Scientist: The target is a KTSC domain-containing protein from Morganellaceae, or possibly one domain of it: MFKHHVNSPNIYTIGYDNETKVLEINFISNRTIKYINVPLINYQRLTVAKDKEHYIEKYINNKYLKIKDC

The starting binder is a nanobody of 123 residues: EVQLVESGGGLVQAGGSLRLFCAASGFTVSDYYISWLRQAPGKRREWVALIITDGQTFYADSVKDRFTISRDNAKNTVSLQMNSLKPEDTAIYFCARLDPNAGDVDPEDPDYWGQGTQVTVSS

Computed backbone of the complex, before any changes:
């Protein structure tokens, strides 16, 4: 999984694996959340969203199973 | 009626192994995410292992490489192989169902779970 730094108040990196459909969010607070079975289109929309935290809250957080890894 | 019935718990010495079984009825296990949760006395319920519809498996860091979740679609069961058991693994273990299409999905807040099976690991 390749991870990107993003310009966001609380998010440090975002990673996505299209083969497994796993989206990984690493927060500046050192929290990590994985979202399971996320379609590629939702990742792509997340990457171009101006407010990534709002996008996650609205379109990711209540749609896909989240696993807290730390 | 949706039911999940856990079995296979017991008393085992540290370093030992145990295999838990979850028999599901009222739904097909391969259509849902199935999770094992555990709750130790005085502690909150925590997620242990997960198998999703396509067969991918995920594990909490505390059990990674020691526990293996498996699914048997023909028997409509899920199992948890627990190796290298530690006293810290002592808990009631629950088999739980998560609807992949439900909003606000959380592995620690499933839509159905069983009565649980006790696992006790002595030092």

Which site are we concerned with?

Colleague: It takes in target strand residues V22, K34, I36, K66 and I67, and loop residues T20, N37, N62 through L65, D69 and C70. Numbering runs sequentially along each chain, with no antibody scheme. All the structures and binding effects here are computed, not measured.

Scientist: What does Q56N, in the binder's CDR2, do to the interaction?

Colleague: It is predicted to loosen it. Asparagine keeps the amide on a shorter side chain, but neither this mutant nor the start can be placed reliably on the target, so contacts offer no explanation. The start remains the running best.

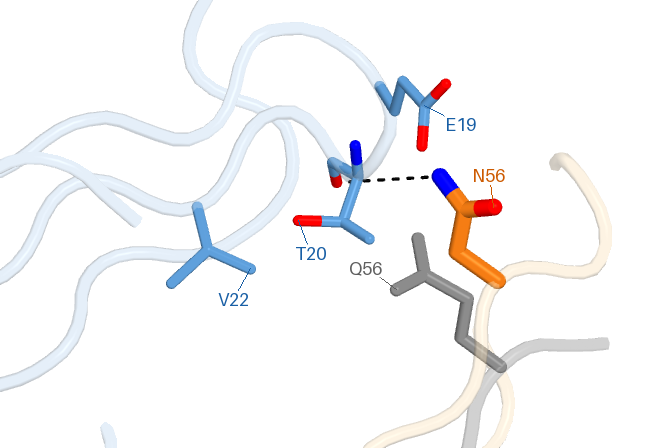
Q56N is shown with target E19, T20 and V22, with the old side chain gray, the new one orange and target residues blue. In every panel, a dashed line is a polar contact in that particular model; the discussion ignores those that don't recur across predictions.

Scientist: Would G103L and D104T together, in CDR3, hurt the binder's grip?

Colleague: No, they are expected to improve it, and this mutant becomes the running best. It has a credible pose, with binder L103 grazing target N62 and K63, and binder T104 grazing N62. Replacing a flexible glycine or removing a negative charge may help, but neither mutation can be credited alone.

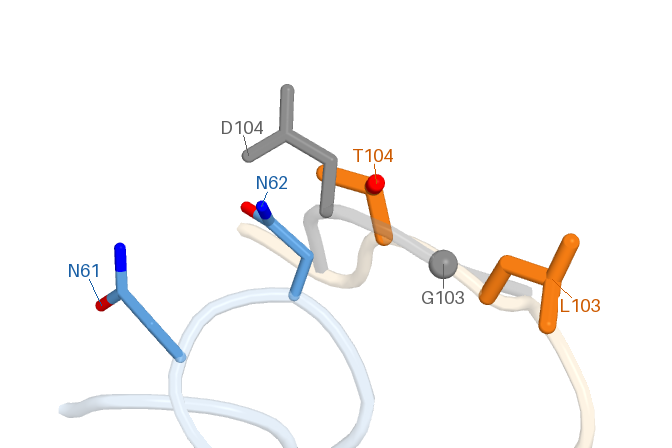
G103L and D104T are shown with target N61 and N62.

Scientist: Is F58Y, in CDR2, an upgrade?

Colleague: Yes, a predicted upgrade, and it is carried forward. Binder F58 lies against target V22, I36 and I67. Tyrosine keeps V22 and I36 and hydrogen-bonds to target N37, plausibly a benefit of its hydroxyl. The pose also moves: binder I52 leaves target I36, binder Q56 leaves target T20, and binder L103 settles against target N62. Binder D61 forms a salt bridge with target K34 but nears the like-charged E24, so the gain may have several sources.

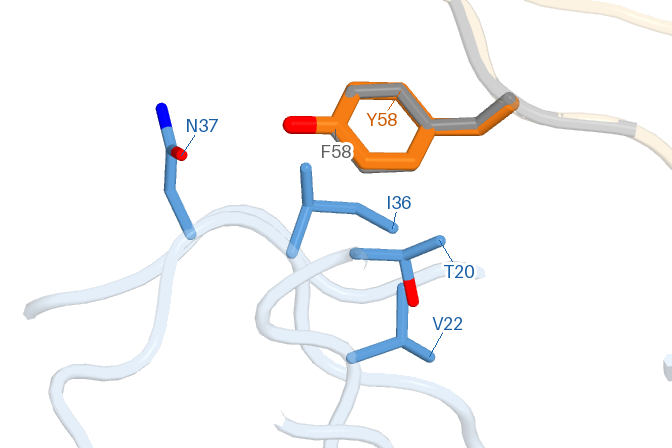
F58Y is shown with target T20, V22, I36 and N37, with the old binder laid onto the new pose.

Scientist: True or false: compared with the running best, T104Y in CDR3 changes binding very little.

Colleague: False; predicted binding deteriorates sharply. Binder T104 rests against target K66 and K68, whereas the mutant has no dependable pose. The aromatic ring may be too large to fit beside those lysines. Threonine stays.

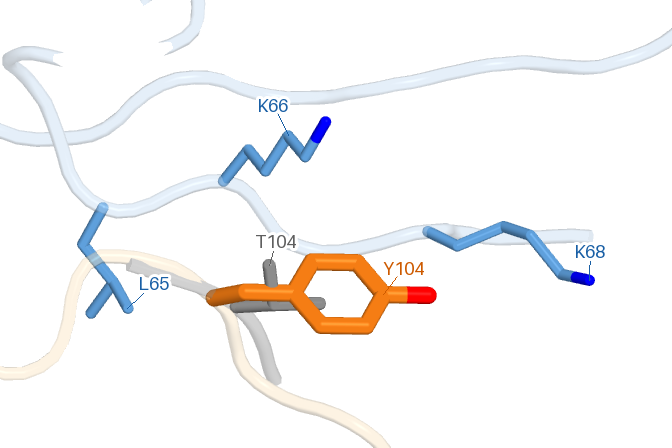
T104Y is shown with target L65, K66 and K68.

Scientist: What happens when CDR3 carries both L103I and T104S?

Colleague: Computed binding deteriorates greatly, so neither is kept. In the running best, binder L103 lies against target N62 and K63, and its backbone hydrogen-bonds to that of target K66. The mutant cannot be placed with confidence. Isoleucine branches nearer the backbone, and serine loses a methyl group beside target K66 and K68; either might unsettle the loop.

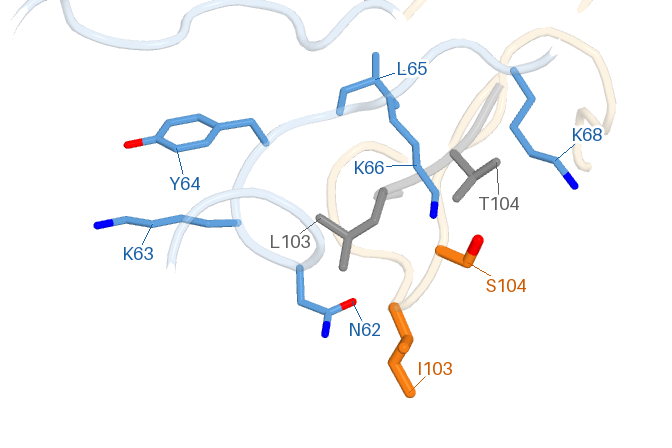
L103I and T104S are shown with target N62 through K66 and K68, with the mutant laid onto the earlier pose.

Scientist: Tell me what A102P, also in CDR3, does to the interaction.

Colleague: It loosens the modelled interaction severely, and alanine stays. Binder A102 only brushes target L65, yet with proline no reliable pose emerges. Proline restricts the backbone and removes its amide hydrogen, which could distort the loop.

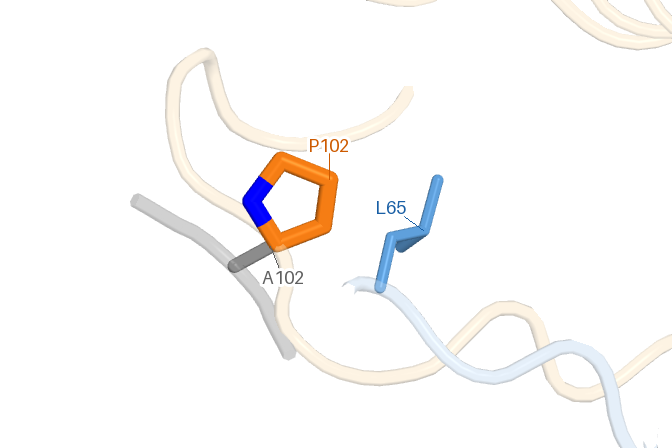
A102P is shown with target L65.

Scientist: Would P110Y, further along CDR3, hurt the grip?

Colleague: No, it is predicted to improve it greatly, making this the running best. Neither residue makes lasting contact with the target. The binder repositions, bringing its Q56 against target T20, its Y58 against target I67 and its D61 against target D69. Meanwhile Y58 leaves target V22, and D61 leaves both target K34 and E24. The effect looks indirect: perhaps replacing proline lets CDR3 take a more suitable shape.

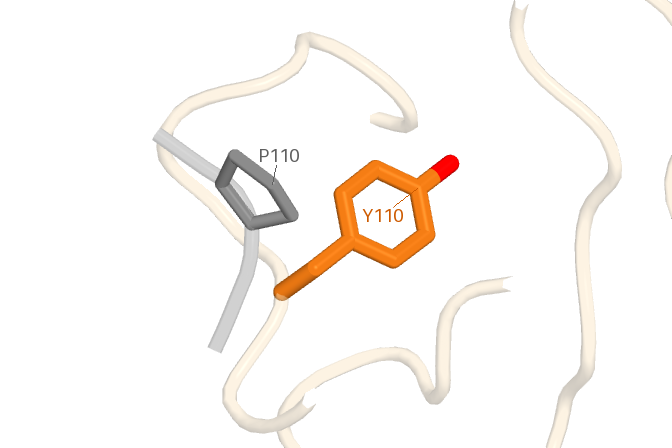
P110Y is shown with the old binder laid onto the new pose and no target residue near enough to draw.

Scientist: Is Y33H in CDR1, combined with T104A in CDR3, an upgrade?

Colleague: No, a large predicted downgrade, and both are dropped. Binder Y33 hydrogen-bonds to target N37 and leans on target L65; the shorter histidine loses the bond and only skims L65. At binder position 104, threonine and alanine alike just graze target L65 and K66. The visible loss is at position 33, but that doesn't establish which mutation is responsible.

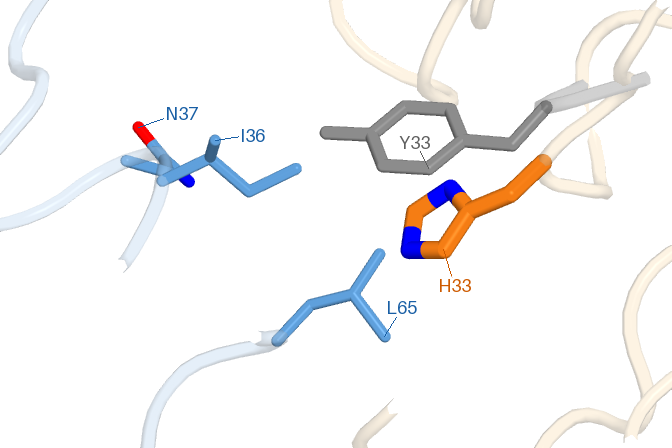
Y33H is shown with target I36, N37 and L65.

Scientist: True or false: A102L in CDR3 makes little difference to binding.

Colleague: False; expected binding falls steeply, so the running best stands. Alanine's light touch on target L65 gives way to an uncertain pose. With both leucine and proline faring badly, this part of the loop may need a small, unconstrained residue.

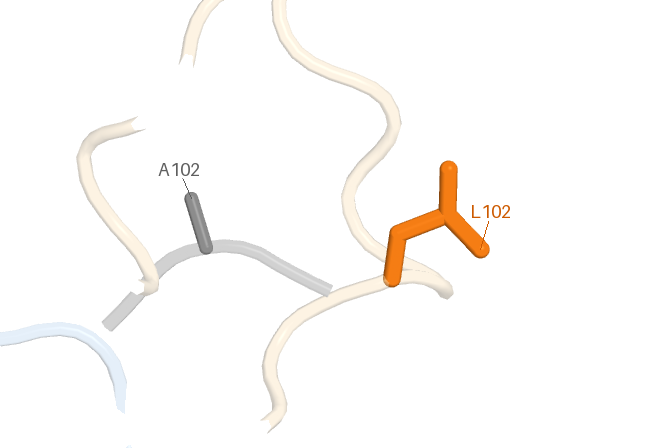
A102L is shown with the mutant laid onto the earlier pose and no target residue near enough to draw.

Scientist: What happens to binding with L98W, in CDR3?

Colleague: It is predicted to deteriorate badly, so leucine stays. Binder L98 sits against target L65, and tryptophan reaches target Y64 as well. But the pose changes. Binder L50 meets target I36 and L65, and binder I52 meets target N37, while binder Q56, Y58 and D61 lose their packing against target T20, I67 and D69, respectively. The bulky ring may force a poorer overall fit despite its new contacts.

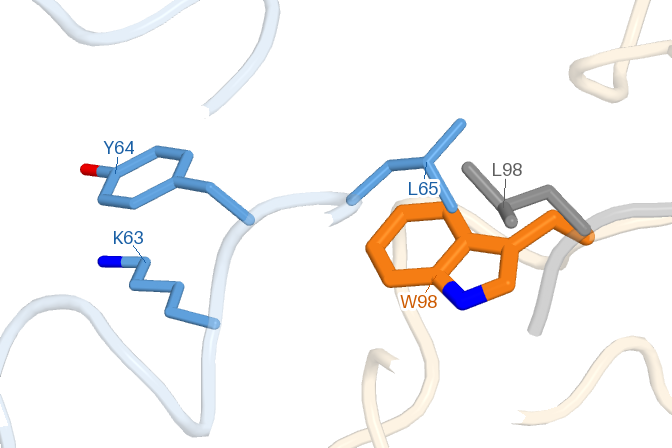
L98W is shown with target K63, Y64 and L65, with the old binder laid onto the new pose.

Scientist: What does the CDR3 mutation L103S do to the interaction?

Colleague: It loosens the computed interaction greatly and is set aside. Serine preserves the backbone bond to target K66 but gives up leucine's contacts with target N62, K63 and Y64. The binder shifts too, its Y58 moving from target I67 to T20 and V22, and its D61 leaving target D69. The backbone bond apparently needs some side-chain support.

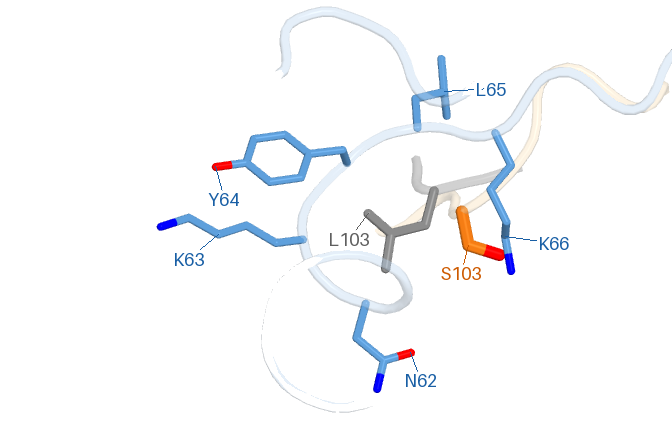
L103S is shown with target N62, K63, Y64, L65 and K66.

Scientist: Would the Q56K mutant, in CDR2, hurt the grip?

Colleague: Yes, it is expected to weaken binding, so glutamine stays. Binder Q56 nestles against target T20, while lysine only skims E19, T20, K21 and N37 there. Elsewhere, binder D61 trades target D69 for the salt bridge with K34, and binder L103 loses target Y64. A positive charge may gain little where the target presents both an acid and a base.

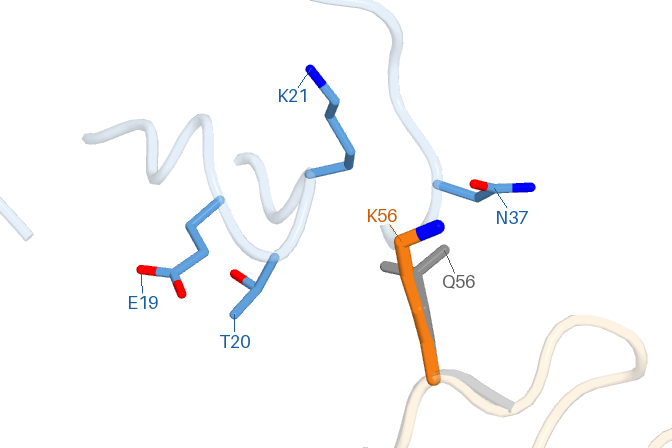
Q56K is shown with target E19, T20, K21 and N37, with the old binder laid onto the new pose.

Scientist: Is Y58F, restoring phenylalanine in CDR2, an upgrade?

Colleague: Yes, a predicted upgrade, and it becomes the running best. In the pose that follows P110Y, binder Y58 contacts target K34, I36 and I67, without its earlier hydrogen bond to target N37. Phenylalanine covers the target's nonpolar V22, I36 and I67. The hydroxyl may pay off only when it has a partner, which would fit both results at this position.

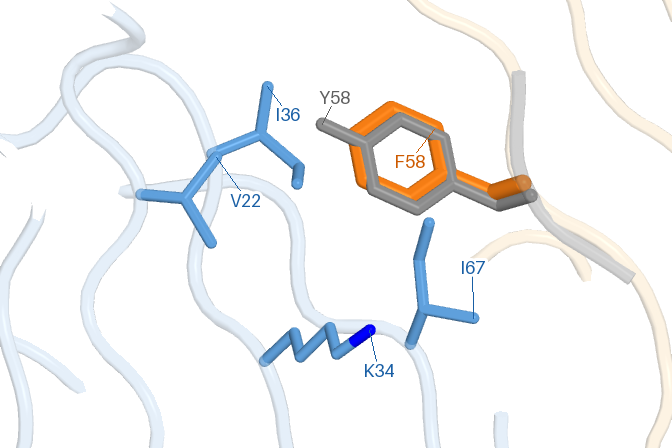
Y58F is shown with target V22, K34, I36 and I67.

Scientist: True or false: Y59F, next door in CDR2, changes binding very little.

Colleague: True, as modelled. Binder Y59 lightly touches target D69 and C70, and phenylalanine still brushes C70. The hydroxyl seems to matter little at this edge of the interface. The running best is unchanged.

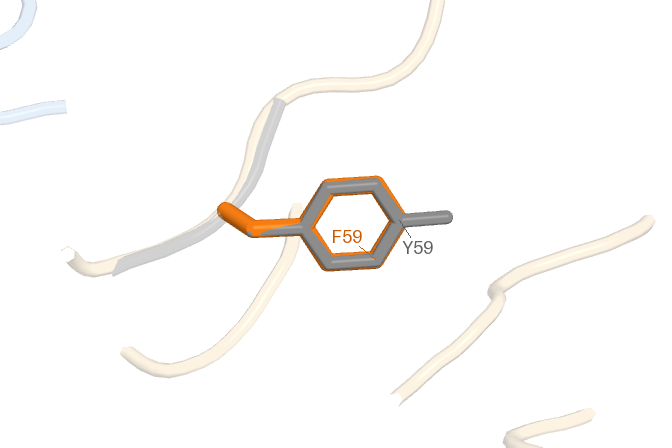
Y59F is shown with no target residue near enough to draw.

Scientist: What happens when CDR3 carries L103T?

Colleague: Predicted binding stays about level, and leucine is retained. Threonine loses the packing against target K63 and Y64 but keeps target N62 and the backbone bond to K66. Since serine loses N62 too, threonine's extra methyl group may supply just enough contact.

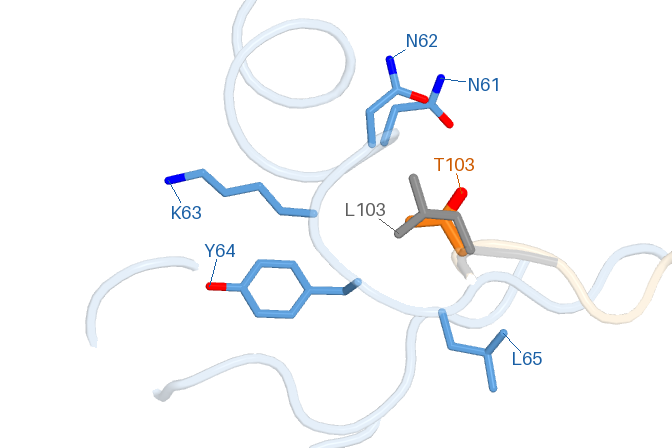
L103T is shown with target N61, N62, K63, Y64 and L65.

Scientist: Tell me what Y33Q, in CDR1, does to the interaction.

Colleague: Nothing notable; the computed interaction holds, and tyrosine stays. Glutamine loses the hydrogen bond to target N37 and only grazes target L65, so tyrosine's contacts look dispensable. Their loss therefore doesn't explain the Y33H and T104A mutant, where histidine itself, the alanine or the combination could be at fault.

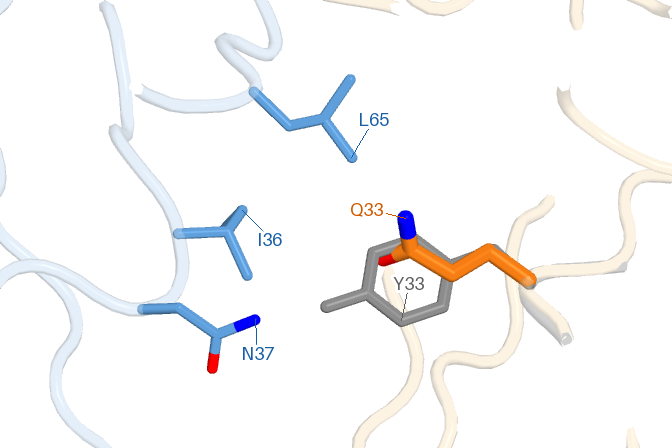
Y33Q is shown with target I36, N37 and L65.

Scientist: Which design is best overall?

Colleague: The one differing from the start by G103L, D104T and P110Y, with phenylalanine back at position 58. It has a confidently modelled interface and is predicted to bind far better than the start. Its sequence is: EVQLVESGGGLVQAGGSLRLFCAASGFTVSDYYISWLRQAPGKRREWVALIITDGQTFYADSVKDRFTISRDNAKNTVSLQMNSLKPEDTAIYFCARLDPNALTVDPEDYDYWGQGTQVTVSS

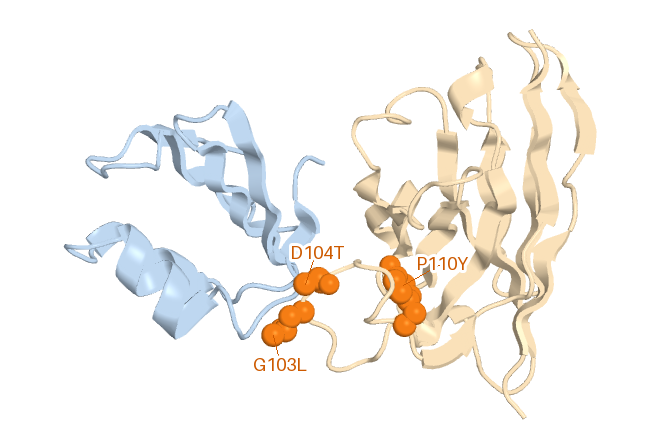
The whole final complex is shown with the target pale blue, the binder pale orange and side chains that differ from the start as orange spheres.

Scientist: So what does this target want from a binder?

Colleague: The predictions favor nonpolar side chains over its hydrophobic residues. Binder F58 covers target V22, I36 and I67, with tyrosine preferred only in the pose where it hydrogen-bonds. Binder L98 and Y33 meet target L65, though glutamine also serves at 33. Binder W47 and V105 flank target I67, binder K64 hydrogen-bonds to the backbone of target C70, and binder D61 lies against target D69 despite their like charges, but no mutant tests those positions.

They also favor a backbone bond from binder position 103 to target K66, supported by leucine or threonine against target N62. In the binder, glutamine at 56 suits the target's T20, alanine does best at 102 and threonine at 104, and tyrosine far outperforms proline at 110 without steady target contact.

The binder residues to avoid, by these predictions, are tryptophan at 98, proline or leucine at 102, serine at 103, tyrosine at 104, and asparagine or lysine at 56, along with the pairings of L103I with T104S and Y33H with T104A.